# Nanobody substitutions against acyl carrier protein

The target is acyl carrier protein from Pseudomonadota.

Target sequence: MEFKKTIKPFILGNYLFTEDAGALADDASLIRGGVVDSTGILELVEFLETTYGIRVEAAEMIPGNFDSIDMISAFMARKMAACVA

Starting nanobody (VHH), numbered sequentially along the chain: QVQLQESGGGLVQAGGSLRLSCAASGFTFSRFIHGWYRQAPGKEREFVAWIAIGGPLEYADSVKGRFTISRDNAKNTVYLQMNSLKPEDTAVYYCAALDLAGSERIEYWGQGTQVTVSS

Modelled complex:
């Protein structure tokens, strides 16, 4: 899936202020690593909603969906599966 | 009145190229996810490609590297550039527009354009 090509640059640029892909591993915890707090998660969700044209429900805003680039990518694959049907 | 109209289909030899267009009207084109789907005789409709509002896109594995989806918001038009065509690409190609951001799923479909690839 190509979701990381959109998600990783956004996280690096908006929360770490870098373009260095090596600054953050795809499986690194965003929450425990201090990269993103609760306000940052809302900003990330808004970015995903506006970029992909979807809605993220409050019940979906859980660490299992958002705590790493890998998890966010898997979540987006599930959301965009509606476009494959 | 919503309309999606495909064009650019036809008969082409294997290895050839075609460019499909999908002209849209009657809705806010830039707010929708746009996609191409195809249906061969006796088969279920299958996904070909989608392009999201902000630019992210995806292709079916069977067309990756050969097909390119693009959109022109100023012309309310979605394109599918199809290169290196194979007989198995023969199908009716449909464009669709999807709004997945609202409280209700909205989807609009075109009537289809035939693509026939001869060996």
């Amino acid at each position: 899936m190509e979701f990381k090509k959109t998600i990783k640059p956004f996280i690096l640029g908006n929360y770490l202020f870098t373009e260095d892909a090596g600054a953050l591993a795809d499986d690194a915890s965003l929450i425990r690593g201090g990269v993103v707090d609760s306000t940052g998660i809302l900003e990330l969700v808004e970015f995903l909603e506006t970029t992909y044209g979807i809605r993220v429900e409050a019940a979906e805003m859980i660490p299992g969906n958002f705590d790493s680039i890998d998890m966010i990518s898997a979540f987006m694959a599930r959301k965009m599966a509606a476009c494959v049907a | 009145q919503v309309q999606l109209q495909e064009s650019g289909g036809g008969l082409v030899q294997a290895g050839g190229s075609l460019r499909l267009s999908c002209a849209a009207s009657g809705f806010t084109f830039s707010r929708f996810i746009h996609g191409w789907y195809r249906q061969a005789p006796g088969k279920e409709r299958e996904f070909v490609a989608w392009i999201a509002i902000g630019g992210p896109l995806e292709y079916a594995d069977s067309v990756k590297g050969r097909f390119t989806i693009s959109r022109d918001n100023a012309k309310n038009t979605v394109y599918l550039q199809m290169n290196s065509l194979k007989p198995e690409d023969t199908a009716v190609y449909y464009c669709a527009a999807l709004d997945l951001a609202g409280s209700e799923r909205i989807e609009y479909w075109g009537q289809g354009t035939q693509v026939t690839v001869s060996s």

All structures and binding effects described here are computed predictions, and none has been checked by experiment.

## 1. W50A

Made in CDR2 of the starting nanobody, W50A is predicted to be strongly deleterious. The tryptophan lies against target F3, Y52, M80 and C83, a largely hydrophobic group of helical residues. With alanine there, the nanobody can no longer be placed reliably on the target, probably because a methyl group cannot cover the surface that the indole ring does. The starting sequence remains the reference, the best design so far.

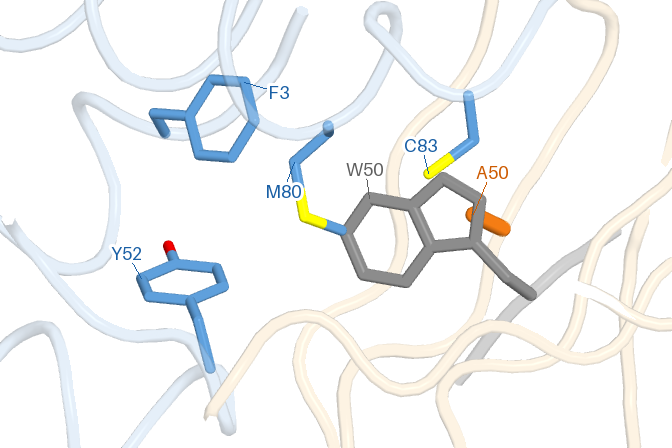
W50A with target F3, Y52, M80 and C83, showing the old side chain in gray, the new one in orange and target residues in blue. Only one of the repeated predictions is pictured each time, with dashes for its possible hydrogen bonds; a bond that most other predictions lack is treated as absent in the text.

## 2. A52F

Predicted affinity rises with A52F, also in CDR2. The alanine touches only target Y52, whereas phenylalanine reaches target F3 and M80 as well, suggesting that its ring fills spare room among these aromatic and sulfur-containing side chains.

The surroundings adjust too. Binder I33 and Y37 lose their packing against target C83, and Y37 gives up its hydrogen bond to that residue's backbone while gaining contact with target V84. Binder E58 now meets target E2 and hydrogen-bonds to its backbone. This mutant becomes the reference.

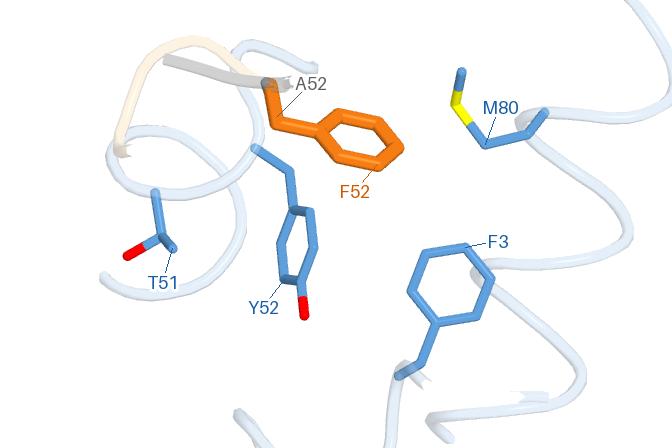
A52F beside target F3, T51, Y52 and M80.

## 3. L98I

The CDR3 substitution L98I is predicted to be neutral. Leucine only grazes target M80 and C83, while isoleucine sits more firmly against C83. The side chains have the same size and similar hydrophobicity, and moving the branch point apparently matters little here. The reference keeps L98.

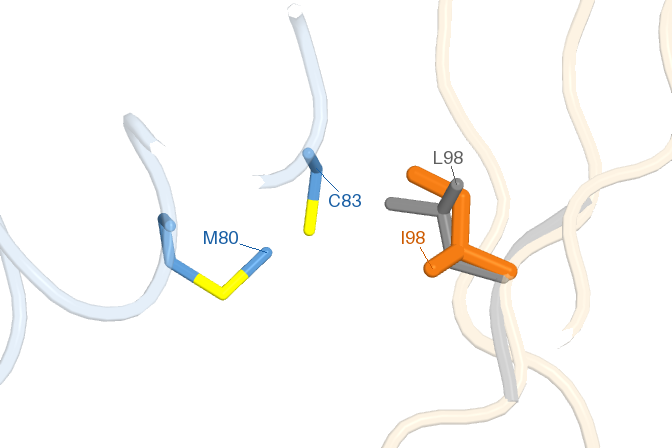
L98I with target M80 and C83.

## 4. F52M

For F52M in CDR2, the predicted effect is strongly negative. The phenylalanine ring contacts target F3, Y52 and M80, but the methionine mutant has no dependable modeled binding mode. Hydrophobicity alone seems insufficient, as a flexible chain may be a poor substitute for a flat, rigid ring between aromatic neighbors. Binder F52 stays.

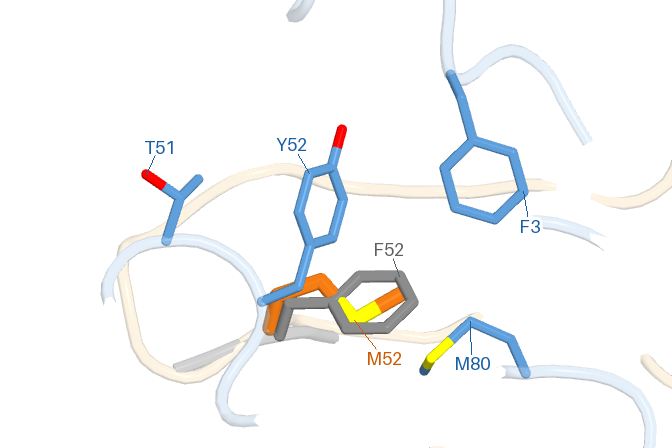
F52M among target F3, T51, Y52 and M80.

## 5. A101W

Predicted affinity falls with A101W in CDR3. Alanine makes only light contact with target G53, I54 and R55, and tryptophan rests against target E49, I54 and R55. The fuller contact does not explain the decline, although fitting a bulky ring beside charged residues could carry a steric or desolvation cost. The substitution is dropped.

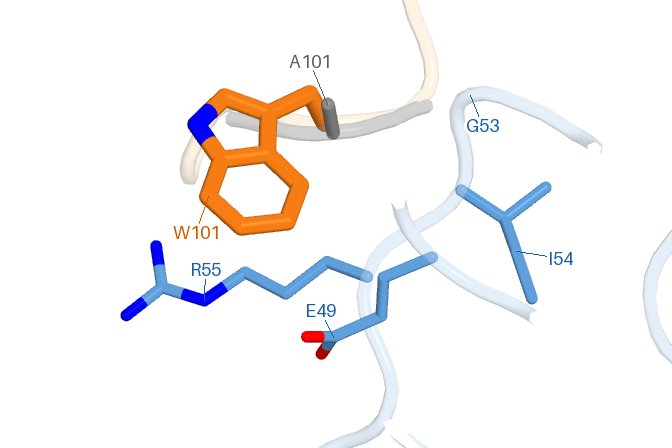
A101W alongside target E49, G53, I54 and R55.

## 6. I33Y

In CDR1, I33Y has a large negative predicted effect. The isoleucine sits just within reach of target Y52, G53, I54 and M80, and the tyrosine mutant yields no trustworthy model of the complex. Such light contacts do not necessarily mean free space, and the larger, more polar side chain may not fit. The reference is unchanged.

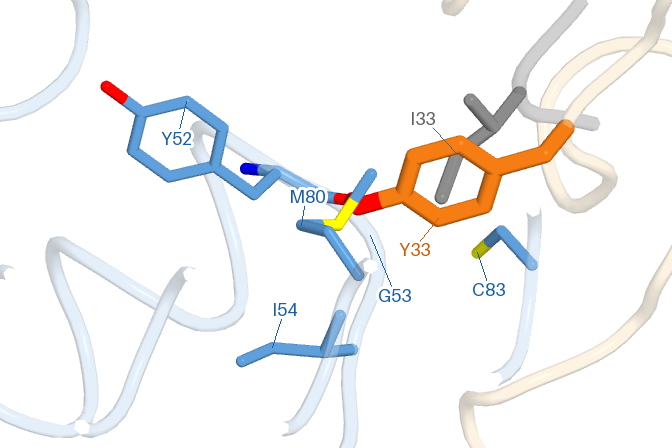
I33Y with target Y52, G53, I54, M80 and C83.

## 7. I33Q

I33Q, at the same CDR1 position, is predicted to be strongly deleterious. Glutamine puts a polar amide where isoleucine skims target Y52, G53, I54 and M80, and the nanobody's placement again becomes uncertain. Taken with the tyrosine result, this suggests a need for a compact, nonpolar side chain, perhaps to support the neighboring binder loops. Binder I33 is retained.

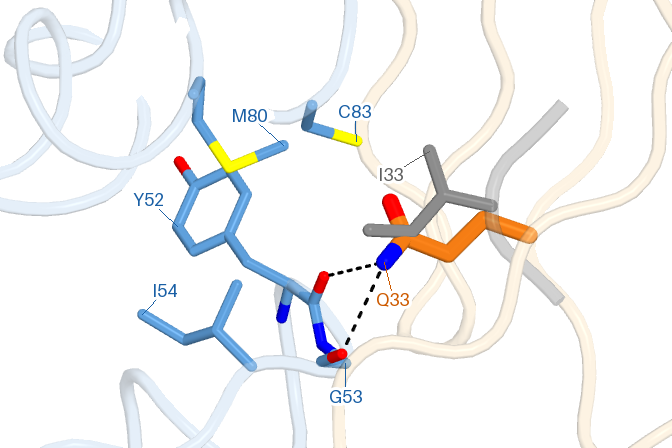
I33Q near target Y52, G53, I54, M80 and C83.

## 8. G54L

Predicted affinity is essentially unchanged by G54L in CDR2. Glycine forms a backbone-to-backbone hydrogen bond with target T51, which leucine preserves while adding contact with target T50 and T51. The hydrogen bond needs no particular side chain, which may explain the tolerance. With no clear gain from the added packing, the reference keeps G54.

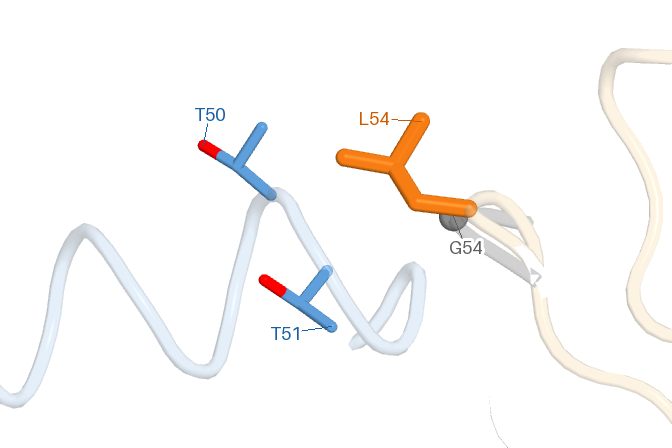
G54L next to target T50 and T51.

## 9. E58K

The CDR2 charge reversal E58K makes predicted affinity fall sharply. Glutamate lies against target E2 and F3 and hydrogen-bonds to their backbone. Lysine keeps the packing but loses those bonds, as expected if they depend on a carboxylate accepting from backbone NH groups. A new hydrogen bond from the backbone of binder Y59 to target E2 apparently does not compensate, and the lysine is not carried forward.

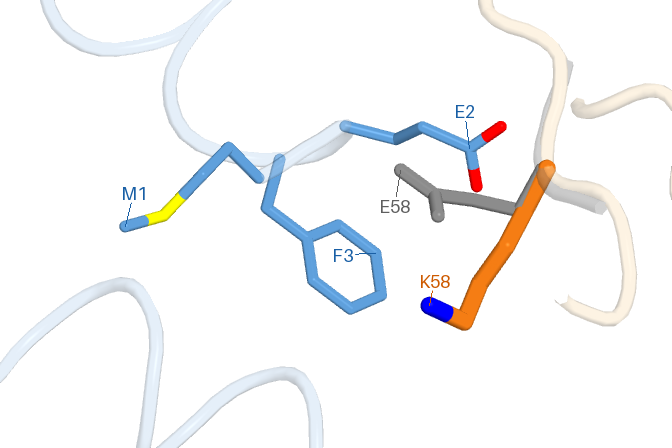
E58K with target M1, E2 and F3.

## 10. I53V

Shortening a CDR2 side chain with I53V is predicted to be beneficial. Isoleucine contacts target G53, while valine contacts both target Y52 and G53. Valine retains the β-branched shape with one carbon fewer, which may let the binder loop settle closer where the target helix gives way to a loop. The reference now carries A52F and I53V.

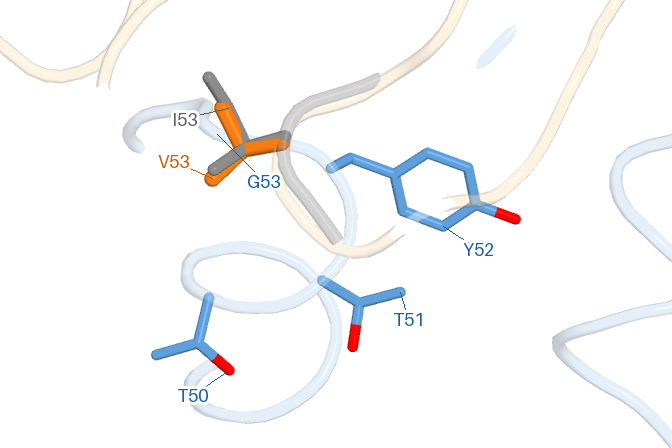
I53V beside target T50, T51, Y52 and G53.

## 11. E58W

The predicted effect of E58W in CDR2 is positive. Glutamate touches target M1, E2 and F3 and hydrogen-bonds to the backbone of E2 and F3. Tryptophan gives up those bonds and lies across target F3, M80 and V84. The polar contacts therefore seem replaceable when the new residue covers hydrophobic surface in return, as an indole can do better than lysine.

Nearby, binder Y37 trades packing against target V84 for a hydrogen bond to its backbone, and binder F47 gains contact with that valine. Binder W50 leaves target M1 and M80 and picks up C83. E58W joins the reference.

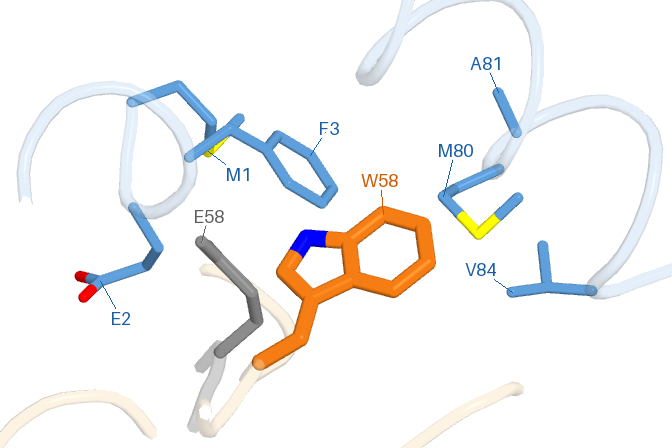
E58W with target M1, E2, F3, M80, A81 and V84.

## 12. L98I

Made on the updated reference, L98I is again predicted to be neutral. Neither side chain at this CDR3 position now holds a consistent contact with the target, which fits the lack of effect. Binder A101 loses its packing against target I54 at no evident cost. Leucine stays.

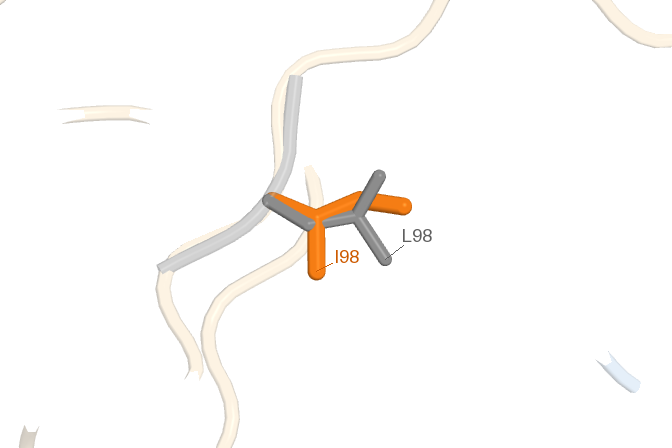
L98I, with no target residue close enough to be drawn.

## 13. F52A

Returning to alanine with F52A is predicted to be highly deleterious. This CDR2 position keeps contact with target Y52 but no longer reaches target F3 or M80. Binder W58 also loses target V84, and although binder W50 regains target M80, that appears insufficient. The reversal indicates that the phenyl ring still matters with V53 and W58 present in the binder, so the reference keeps it.

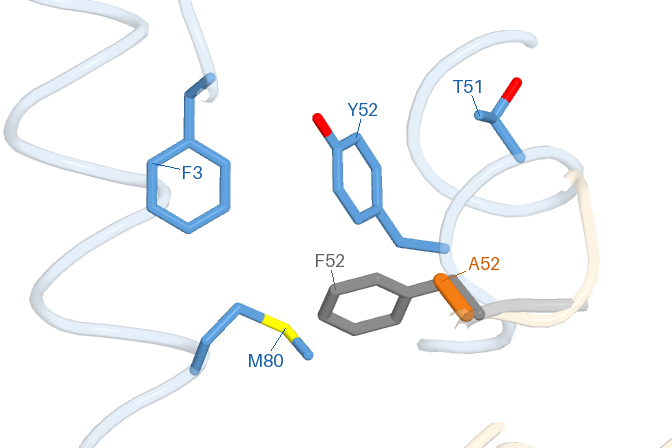
F52A among target F3, T51, Y52 and M80.

## 14. A101S

A101S in CDR3 leaves predicted affinity about where it is. Serine preserves the main-chain hydrogen bond with target G53 but loses alanine's contact with target I54. Alongside A101W, this suggests that a small residue presenting its backbone is enough here, and that side-chain packing adds little. The reference retains alanine.

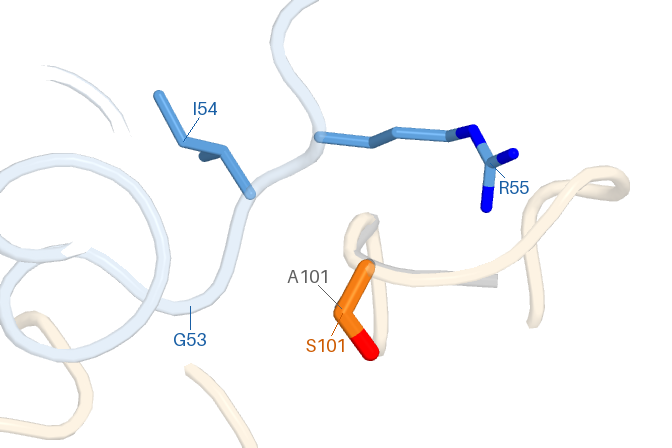
A101S alongside target G53, I54 and R55.

## 15. F52Y

Predicted affinity falls steeply with the CDR2 substitution F52Y. Phenylalanine nestles among target F3, Y52 and M80, whereas the mutant cannot be positioned with confidence. The only chemical difference is a hydroxyl at the ring tip, which may crowd the site or be buried without a hydrogen-bond partner. Binder F52 is kept.

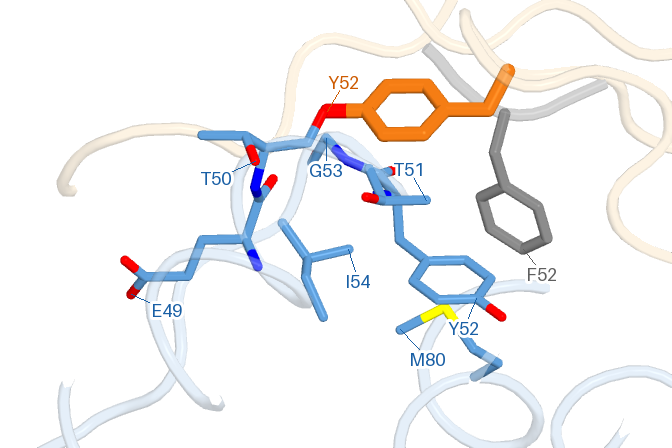
F52Y laid onto the reference's pose, with target E49, T50, T51, Y52, G53, I54 and M80.

## 16. P56Q

P56Q in CDR2 is predicted to be deleterious. Proline rests against target T51 and Y52, and glutamine keeps only the contact with Y52. The cost could come from the lost packing, from releasing proline's constraint on the loop backbone, or from both. The mutant is set aside.

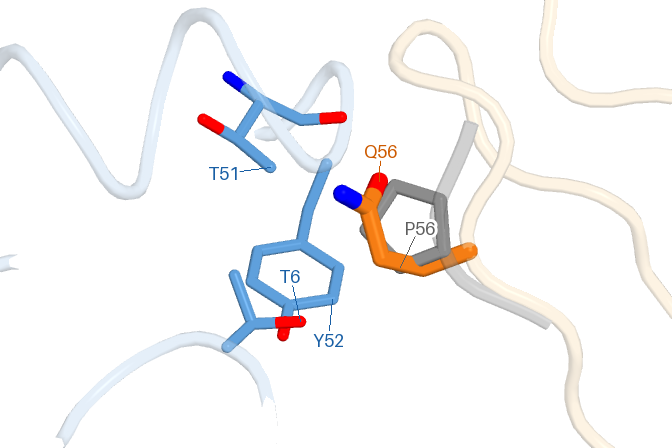
P56Q near target T6, T51 and Y52.

## 17. L57R

With L57R in CDR2, the predicted effect is negligible. Leucine and arginine both merely brush target E2, so the added positive charge gains no modeled salt bridge to it. Neighboring binder P56 picks up contact with target T6 without a clear benefit. Binder position 57 appears peripheral, and the reference keeps leucine.

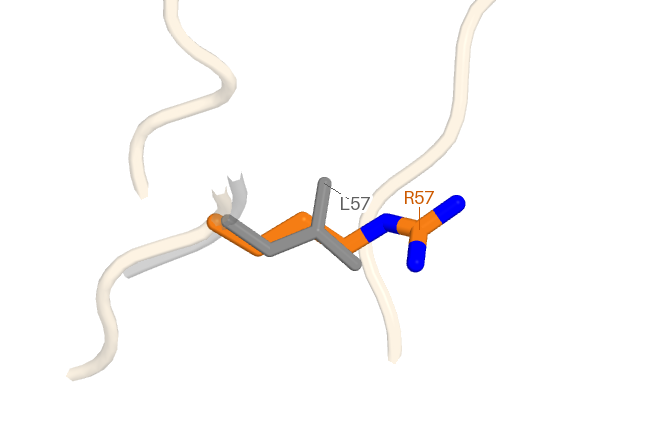
L57R, with no target residue near enough to appear.

## 18. L100W

The CDR3 substitution L100W has a strongly negative predicted effect. Both residues contact target I54 and C83 and share a backbone hydrogen bond with target R55, so the local contacts do not explain it. Elsewhere, binder W50 gains target M80, but target V84 loses both its hydrogen bond with binder Y37 and its packing with binder W58. The larger ring may shift the nanobody enough to loosen its hold on the target's C-terminal end. Binder L100 stays.

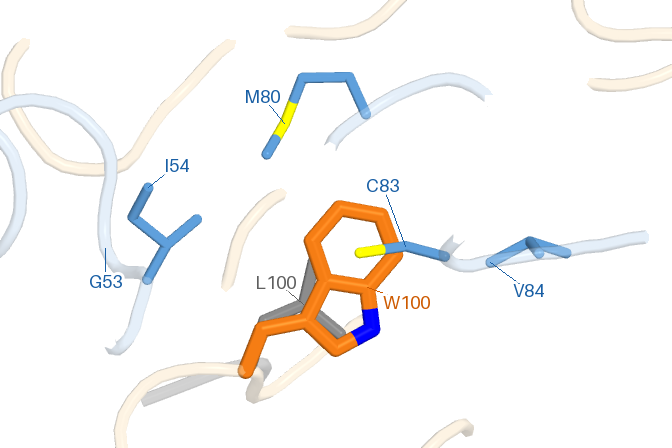
L100W with target G53, I54, M80, C83 and V84.

## 19. G55S

G55S in CDR2 is predicted to be severely deleterious. Glycine has only marginal contact with target T51, yet the serine mutant gives no reliable arrangement of the complex. Direct contacts cannot account for this. Glycine can adopt backbone angles that are unfavorable for other residues, and the CDR2 turn may depend on that freedom. The substitution is not kept.

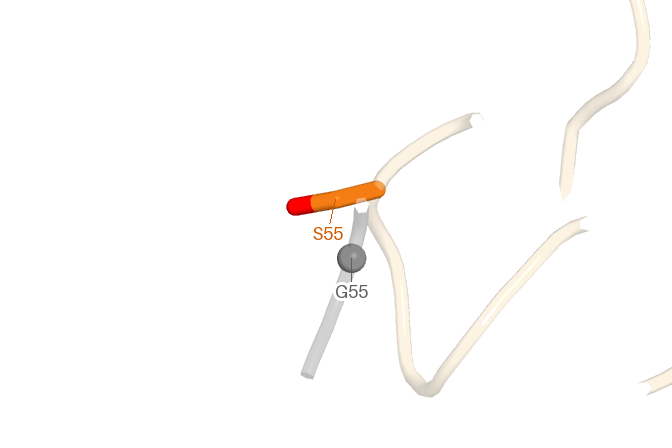
G55S laid onto the reference's pose, with no target residue close enough to be drawn.

## The best design

The top-ranked nanobody carries A52F, I53V and E58W, all in CDR2. It is predicted to be far better than the starting sequence, and its interface is modeled with confidence.

Final sequence: QVQLQESGGGLVQAGGSLRLSCAASGFTFSRFIHGWYRQAPGKEREFVAWIFVGGPLWYADSVKGRFTISRDNAKNTVYLQMNSLKPEDTAVYYCAALDLAGSERIEYWGQGTQVTVSS

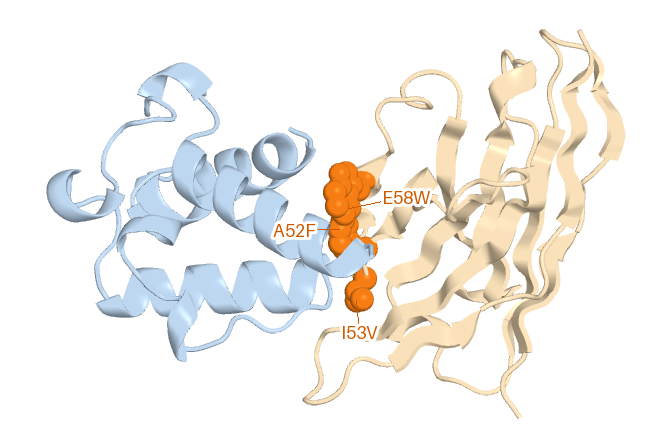
The whole final complex, with the target in pale blue, the binder in pale orange and the side chains changed by A52F, I53V and E58W as orange spheres.

## What this target wants from a binder

The predictions favor aromatic coverage of the patch formed by target F3, Y52, M80, C83 and V84, supplied by binder W50, F52 and W58. Binder position 52 is particularly selective, with phenylalanine far ahead of alanine, methionine and tyrosine. From the binder framework, F47 contacts target V84 and Y37 hydrogen-bonds to its backbone, while R105 in CDR3 bonds to the backbone of target C83.

Along target T51 to R55, the models favor backbone pairing and modestly sized side chains. Binder G54, L100 and A101 form main-chain hydrogen bonds with target T51, R55 and G53, respectively. On the binder, valine is preferred at 53, proline at 56, leucine at 100 and a small residue at 101. Binder I33 and G55 are worth preserving despite their light contacts, whereas the substitutions tried at 54, 57 and 98 make little predicted difference.

In the binder, the predictions argue against removing the rings at 50 or 52, adding a hydroxyl to F52, placing lysine at 58, introducing tyrosine or glutamine at 33, or putting tryptophan at 100 or 101. Added bulk is favored where it fits the hydrophobic patch around target F3 and M80, while extra contact elsewhere is no assurance of higher predicted affinity.